Q: The target is the ATP-dependent Clp protease adapter protein ClpS from Cyanophyceae, and the binder is a nanobody. The sequences are as follows.

Target: MGTSVIDKSSTSTVRKHAPRYKVLLHNDDFNPMEYVVQVLMQTIAGMTQPQAVNIMMETHNSGVGLVITCALEHAEFYAETLCNNGLTSTIEPDE

Starting nanobody: EVQLVESGGGLVQAGGSLRLSCVASGITVETGFLAWYRQPPGNERDWVATIWLDATAYADSVKGRFTVSRDNAKNTLYLQMNSLEPEDTATYYCWDYSRDIWGQGTLVTVSS

The two are predicted to dock like this:
Amino acid sequence: MGTSVIDKSSTSTVRKHAPRYKVLLHNDDFNPMEYVVQVLMQTIAGMTQPQAVNIMMETHNSGVGLVITCALEHAEFYAETLCNNGLTSTIEPDE
Amino acid sequence: EVQLVESGGGLVQAGGSLRLSCVASGITVETGFLAWYRQPPGNERDWVATIWLDATAYADSVKGRFTVSRDNAKNTLYLQMNSLEPEDTATYYCWDYSRDIWGQGTLVTVSS
Repeated sequence: MGTSVIDKSSTSTVRKHAPRYKVLLHNDDFNPMEYVVQVLMQTIAGMTQPQAVNIMMETHNSGVGLVITCALEHAEFYAETLCNNGLTSTIEPDE
Repeated sequence: EVQLVESGGGLVQAGGSLRLSCVASGITVETGFLAWYRQPPGNERDWVATIWLDATAYADSVKGRFTVSRDNAKNTLYLQMNSLEPEDTATYYCWDYSRDIWGQGTLVTVSS
């Protein structure tokens, strides 16, 4: 049988994680802070109220906050859902 | 009339502790969305800590060292500051989000 399982001349074994993306929240003037906290908790699985308050305060004070880092498909879903709820959200690669 | 009055600032050695108070009138701290900010000499105000209902949140620079809390009976917000560093030197303000009202501030100086 062939030994194609091991190709000693091929590329090194890949141990890299799948590409990850940051989900960012951007400051806005329209939404009450309480609403922003509510939407974050409803959108991001496992997000606690203290975590949401922290993200919201960072966003308010710095102009942008990191919501979560995850795989592209999840990041796209989270950003889209946040935007559908009236928030401003984008994704970018986690380099 | 809404008013926030900070107190408890002073001179403290590095590694020391202080507790700041913010007495509120015209708003209720129990349900308020309240925060502590600080303004280092010659710099912008920086967020320190927030309390709202059962949630507390902290800036990375103070996590593990500072604790925000309140006493609903005294309608007072607190900031317990431990393991103080010279970089914590600032005027500390309490803030009410709903009315965008600030206290007059209390000065904290941390000497090495």

A: The complexes are computed models, not measured structures, and every verdict on binding is likewise a calculation, drawn from how a structure prediction model rates the interface.

Q: Take alanine 59 to proline first. What does that replacement in CDR2 do?

A: It is expected to help, so the proline joins the working design. Residues here are counted straight along the chain, not by an antibody scheme. Ala59 makes only marginal contact with the target's Glu58, and Pro59 does the same. The contacts therefore don't explain the gain. Proline is more rigid than alanine, but whether that matters here is open.

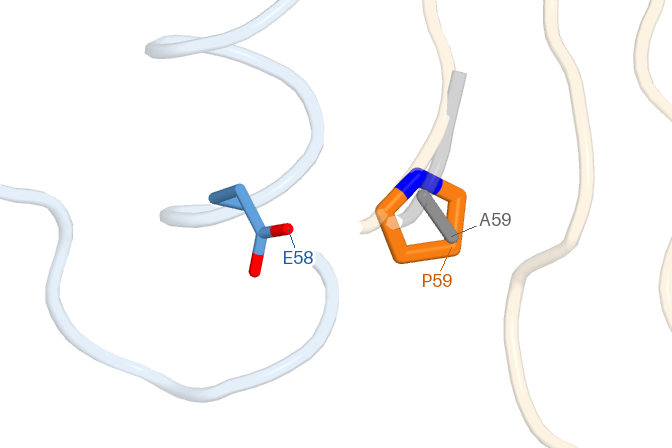
Binder residue 59 changed from alanine (gray) to proline (orange), with the target's Glu58 in blue. Here and below, any dashes link polar atoms that lie close in one sampled model; the text counts only contacts that most of the models share.

Q: Next, phenylalanine 33 to tyrosine, in CDR1. The two side chains differ by one hydroxyl. How does the mutant fare?

A: Predicted affinity is far lower, and Phe33 stays. In the working design its ring lies against the target's Met33, Met56 and Met57. With Tyr33, the model no longer places the binder with confidence, so there are no new contacts to read. A likely reason is that the added polar hydroxyl is poorly suited to a surface made largely of methionine side chains.

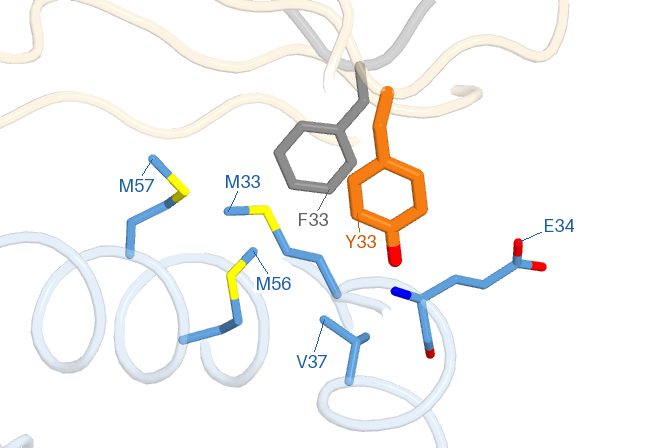
Phenylalanine 33 to tyrosine in the binder, shown with the target's Met33, Glu34, Val37, Met56 and Met57.

Q: What about alanine 55 to isoleucine, in CDR2? It offers much more greasy surface.

A: This replacement is predicted to impair binding badly, and the working design keeps Ala55. The alanine sits against the target's Gln49 and Pro50. Ile55 holds both and adds Val53, yet the binder's Trp52 loses its packing against the target's Val37. The extra bulk probably disturbs its surroundings, costing more than the new contact returns.

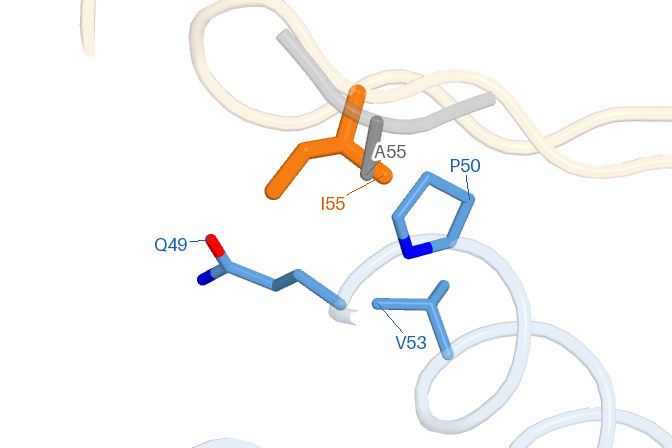
Alanine 55 to isoleucine in the binder, beside the target's Gln49, Pro50 and Val53.

Q: Then serine 98 to histidine, in CDR3?

A: The mutant is expected to bind better, and His98 is carried forward. Ser98 has no lasting contact with the target, whereas His98 forms a hydrogen bond to the target's Glu34. The binder's Phe33 gives up its contact with Met57 in the same model. The gain plausibly comes from the new polar partnership with an acidic residue that serine leaves unused.

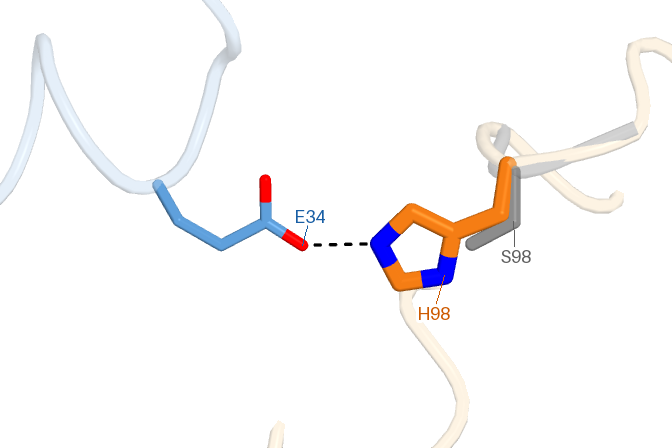
Serine 98 to histidine in the binder, with the target's Glu34.

Q: Does tryptophan 52 to phenylalanine, in CDR2, keep enough of the aromatic surface?

A: Apparently not: it is predicted to weaken binding, though not drastically, so Trp52 remains. Tryptophan lies against both Glu34 and Val37 of the target. Phe52 still meets Glu34 but loses Val37. The smaller ring probably covers too little of the target's surface.

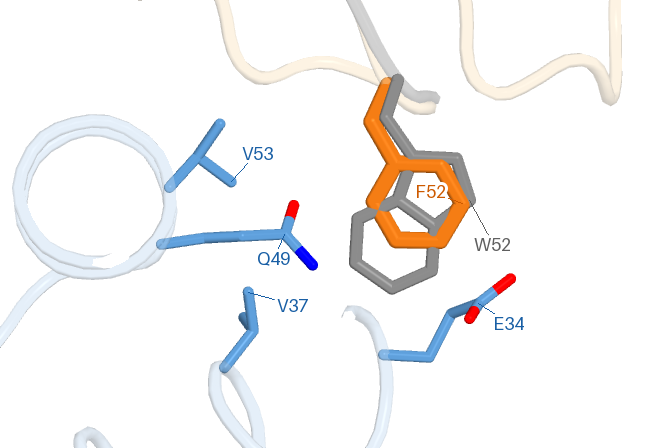
Tryptophan 52 to phenylalanine in the binder, drawn with the target's Glu34, Val37, Gln49 and Val53.

Q: Turn to CDR3 and tyrosine 97 to phenylalanine, which removes just a hydroxyl. What is the result?

A: The replacement is expected to hurt severely, and the working design retains Tyr97. Tyrosine's side chain both packs against the target's Met33 and hydrogen-bonds to that residue's backbone. Phe97 keeps the packing but cannot make the bond. Losing that polar link is the likeliest cause, since the aromatic ring itself is still there.

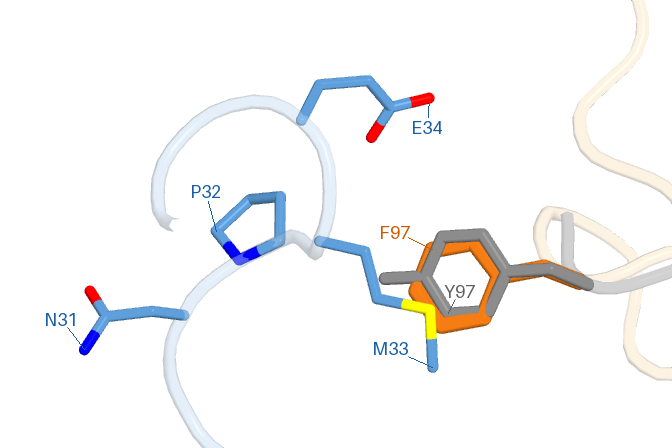
Tyrosine 97 to phenylalanine in the binder, near the target's Asn31, Pro32, Met33 and Glu34.

Q: And alanine 57 to isoleucine, back in CDR2?

A: Predicted affinity drops sharply, and Ala57 is kept. The alanine nestles against the target's Val53 and Asn54. Once isoleucine takes its place, the model can't settle on a reliable arrangement of the two proteins. The larger, branched side chain may simply not fit where a single methyl group does, though an unreliable model can't show the clash.

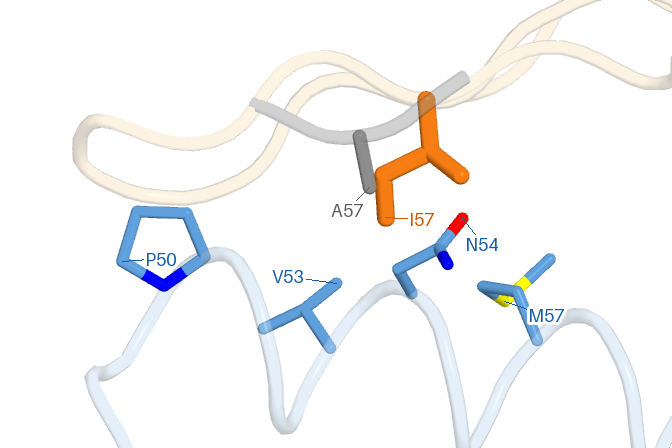
Alanine 57 to isoleucine in the binder, with the target's Pro50, Val53, Asn54 and Met57.

Q: Return to position 97, this time for tyrosine to aspartate. What changes?

A: The mutant is predicted to bind much less well, so Tyr97 stays again. Asp97 still touches the target's Met33, but the hydrogen bond to that residue's backbone is gone. It also brings a negative charge close to the target's Glu34, which is negative too. Phe33 of the binder picks up Met57, evidently not enough to compensate. Repulsion between like charges probably adds to the cost of the lost bond.

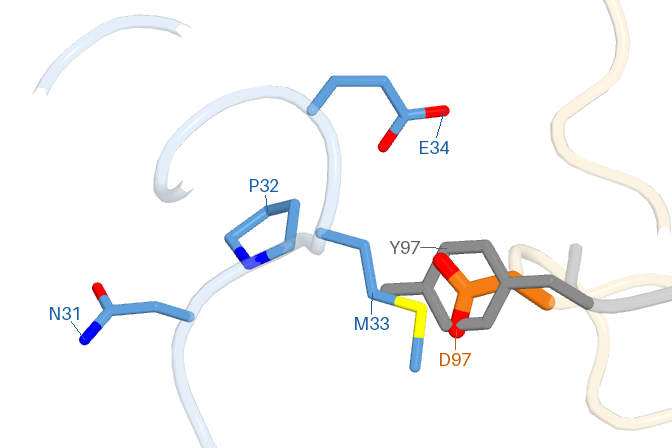
Tyrosine 97 to aspartate in the binder, shown against the target's Asn31, Pro32, Met33 and Glu34.

Q: What happens with tryptophan 95 to glutamine, also in CDR3?

A: It is expected to hurt a great deal, and Trp95 remains in the working design. Tryptophan packs against the target's Met33, while Gln95 finds no stable contact. The effects spread: the binder's Thr50 loses the target's Val53, and Tyr97 loses its hydrogen bond to Met33's backbone. Glutamine, smaller and polar, is probably a poor substitute for a broad aromatic surface beside methionine.

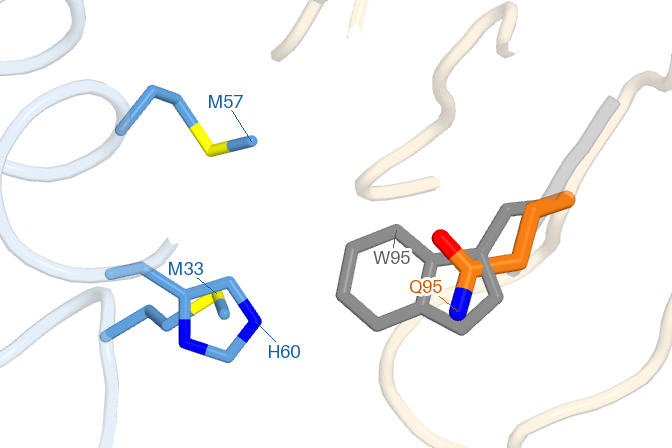
Tryptophan 95 to glutamine in the binder, with the target's Met33, Met57 and His60.

Q: Since Glu34 is acidic, what does tyrosine 97 to lysine do?

A: Binding is predicted to suffer heavily, and the lysine is not adopted. Lys97 rests against the target's Met33 but lacks tyrosine's hydrogen bond to the backbone there, and it shows no contact with Glu34. Nearby, the binder's Phe33 gains Met57 and loses Glu34. A positive charge seems no replacement for tyrosine's combination of ring and hydroxyl.

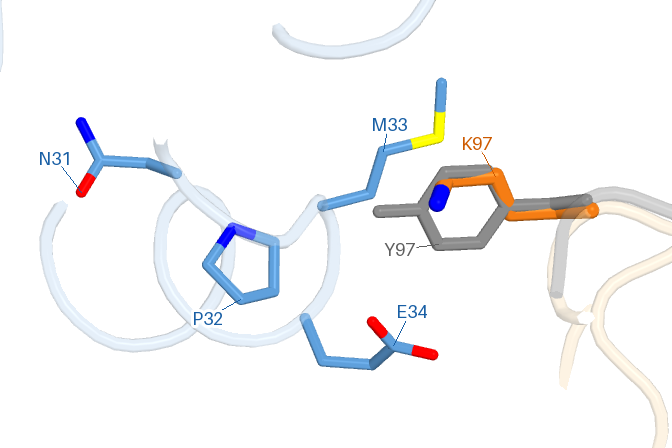
Tyrosine 97 to lysine in the binder, alongside the target's Asn31, Pro32, Met33 and Glu34.

Q: Would a small, uncharged polar group do instead, as in tyrosine 97 to asparagine?

A: This mutant is also expected to bind less well, though the predicted loss is more moderate than with phenylalanine, aspartate or lysine. Tyr97 is retained. Asn97 touches the target's Met33 without hydrogen-bonding to its backbone. That missing bond again offers a plausible reason, but the contacts don't reveal why asparagine is the milder change.

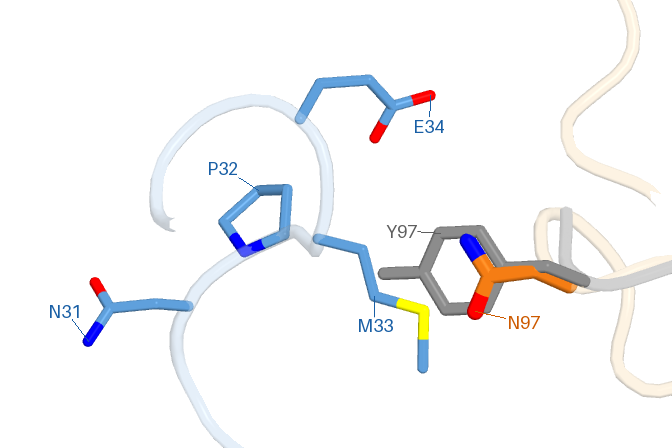
Tyrosine 97 to asparagine in the binder, with the target's Asn31, Pro32, Met33 and Glu34.

Q: Now alanine 55 to serine, a small step in size. Where does that land?

A: Predicted affinity is essentially unchanged, so the working design keeps alanine. Ser55 still packs against the target's Gln49 and Pro50, and adds a hydrogen bond to Gln49. The binder's Trp52 also reaches Gln49. One possibility is that the new bond merely repays the cost of drawing serine's hydroxyl away from water.

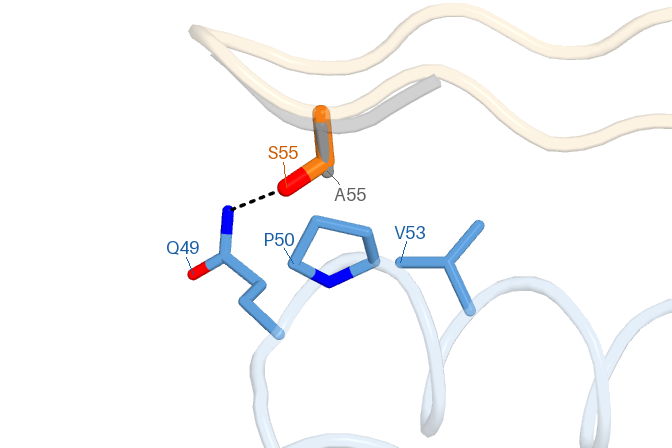
Alanine 55 to serine in the binder, beside the target's Gln49, Pro50 and Val53.

Q: And the same alanine 55 to glycine?

A: That replacement is predicted to impair binding severely, and Ala55 stays. The methyl group that meets the target's Gln49 and Pro50 disappears, and the model loses confidence in how the partners dock. Glycine removes the side-chain contact and makes the backbone more flexible; either could contribute, and the prediction can't separate them.

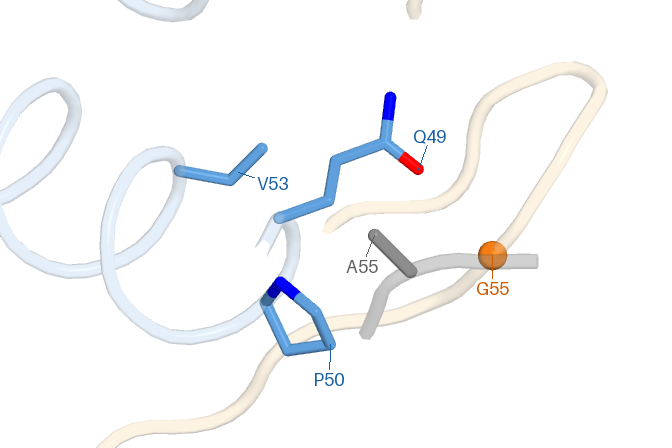
Alanine 55 to glycine in the binder, with the target's Gln49, Pro50 and Val53.

Q: How does alanine 57 tolerate a change to aspartate?

A: Poorly: the mutant is expected to bind far less well, and alanine remains. Ala57's contacts with the target's Val53 and Asn54 can't be compared with new ones, because the aspartate version has no dependable docked model. Aspartate is larger than alanine, as isoleucine is, so crowding could explain both results. Its charge beside Val53 may be a further burden.

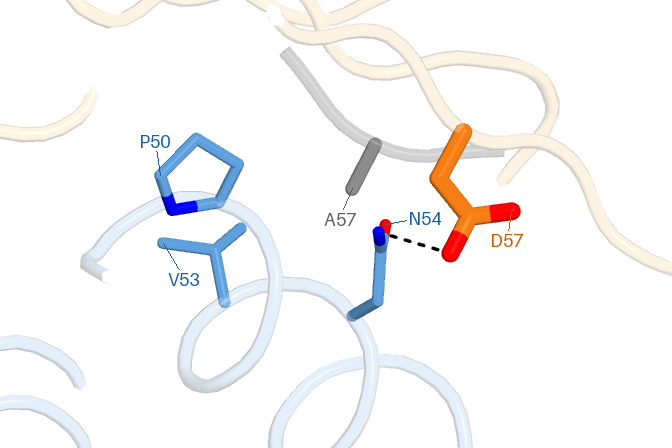
Alanine 57 to aspartate in the binder, near the target's Pro50, Val53 and Asn54.

Q: Consider CDR1 again, with phenylalanine 33 to tryptophan. What does the larger ring system do?

A: It is predicted to improve binding, and Trp33 enters the working design. Phe33 packs against the target's Met33, Glu34 and Met56; Trp33 keeps all three and adds Val37, Val53 and Met57. The binder's Trp52 gains Gln49, while its Trp95 no longer packs firmly on Met33. The wider aromatic surface probably pays off by covering more of the target's nonpolar side chains.

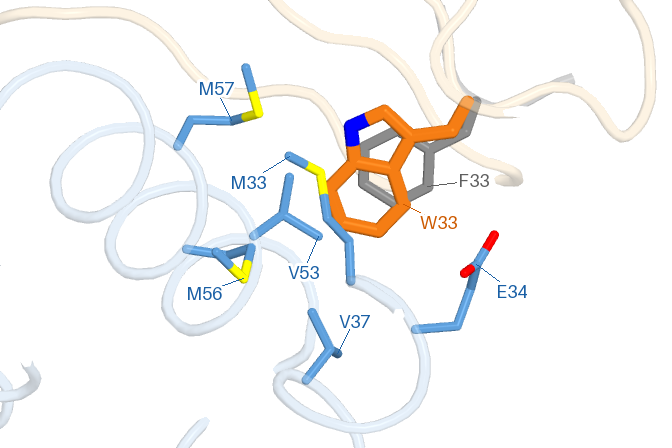
Phenylalanine 33 to tryptophan in the binder, with the target's Met33, Glu34, Val37, Val53, Met56 and Met57.

Q: With that in place, what about alanine 57 to methionine, which is long but flexible?

A: Predicted affinity is much lower, and Ala57 is kept. The alanine still sits against the target's Val53 and Asn54, but with Met57 in the binder no trustworthy placement emerges. Flexibility doesn't seem to rescue the longer side chain, which fits the idea that space is short here.

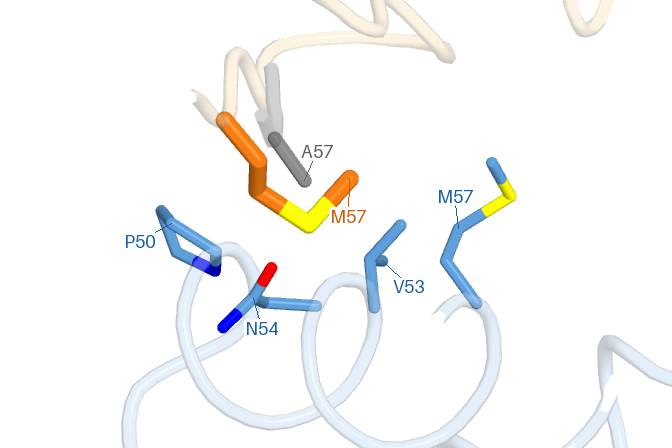
Alanine 57 to methionine in the binder, shown with the target's Pro50, Val53, Asn54 and Met57.

Q: Trp95 now has weaker contacts. Does tryptophan 95 to leucine matter?

A: Yes, it is expected to hurt badly, so Trp95 stays. The tryptophan only grazes the target's Met33, Met57 and His60, and Leu95 has no steady contact at all. Elsewhere in the binder, Trp33 loses Val37 and Met57, and Thr50 loses Val53. Leucine is greasy but smaller and not aromatic, so Trp95 may matter partly by supporting its neighbors.

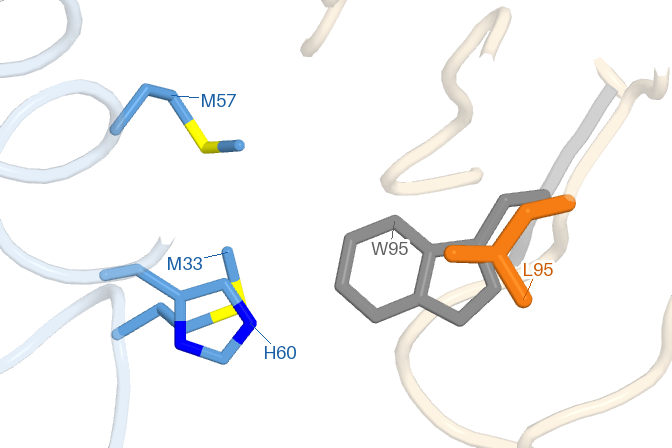
Tryptophan 95 to leucine in the binder, near the target's Met33, Met57 and His60.

Q: Could threonine 50 to tryptophan, in CDR2, cover more of the target?

A: The prediction says it impairs binding strongly, and threonine is retained. Thr50 packs against the target's Val53 and Met57. The tryptophan version yields no confident docking, so its contacts are unknown. Such a large side chain probably has too little room at this point.

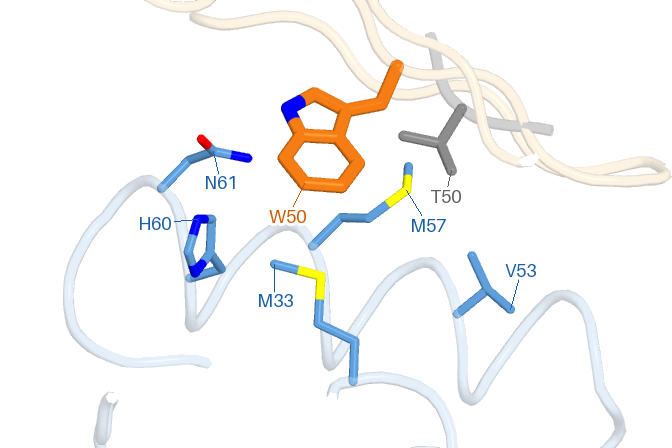
Threonine 50 to tryptophan in the binder, with the target's Met33, Val53, Met57, His60 and Asn61.

Q: Does tyrosine 97 to aspartate behave differently now that Trp33 and His98 are present?

A: No, predicted affinity again falls steeply, and Tyr97 is kept. Asp97 touches the target's Met33 but loses the backbone hydrogen bond and sits near the like-charged Glu34. The binder's Trp95 regains packing on Met33, without rescuing the mutant. The same inference holds: a lost bond plus charge repulsion.

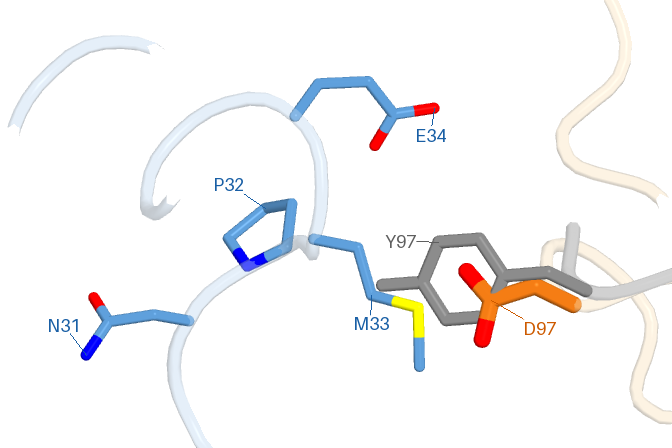
Tyrosine 97 to aspartate in the later working design, with the target's Asn31, Pro32, Met33 and Glu34.

Q: Which design is best overall?

A: It is the working design carrying proline 59, histidine 98 and tryptophan 33, and its predicted affinity is far higher than that of the starting nanobody.

Best design: EVQLVESGGGLVQAGGSLRLSCVASGITVETGWLAWYRQPPGNERDWVATIWLDATAYPDSVKGRFTVSRDNAKNTLYLQMNSLEPEDTATYYCWDYHRDIWGQGTLVTVSS

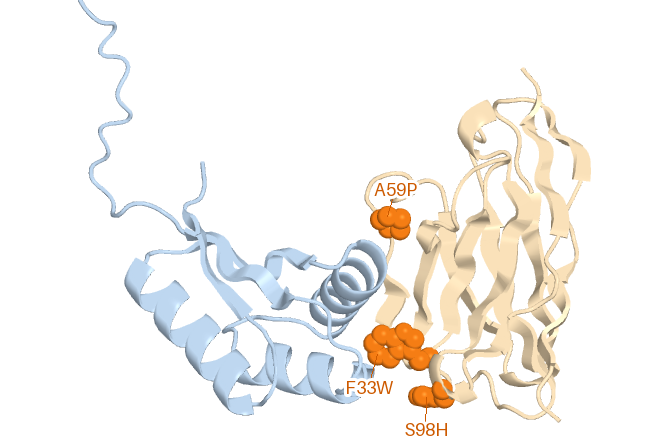
The whole complex, with the target pale blue, the binder pale orange and the side chains that differ from the start as orange spheres.

Q: What, then, does this target want from a binder?

A: The predictions favor a broad, nonpolar aromatic at position 33, facing the target's methionines and valines: tryptophan over phenylalanine, with tyrosine disfavored. They favor tryptophan at 52 and 95 as well; the smaller replacements tried there all lose. Position 97 calls for tyrosine, whose ring packs on Met33 while its hydroxyl bonds to that residue's backbone. Neither the ring alone nor a charge suffices, and a negative charge near Glu34 looks especially unwise. At 98, histidine is favored for its hydrogen bond to Glu34.

Where CDR2 runs close to the target, small side chains are the safer choice. Position 57 favors alanine over everything larger that was tried, and threonine 50 shouldn't become tryptophan. Position 55 accepts alanine or serine, but neither glycine nor isoleucine. Proline at 59 is favored too, for reasons the contacts leave unclear. Broad aromatics belong where they cover the target's greasy patch, and bulk should be avoided where the fit is already tight.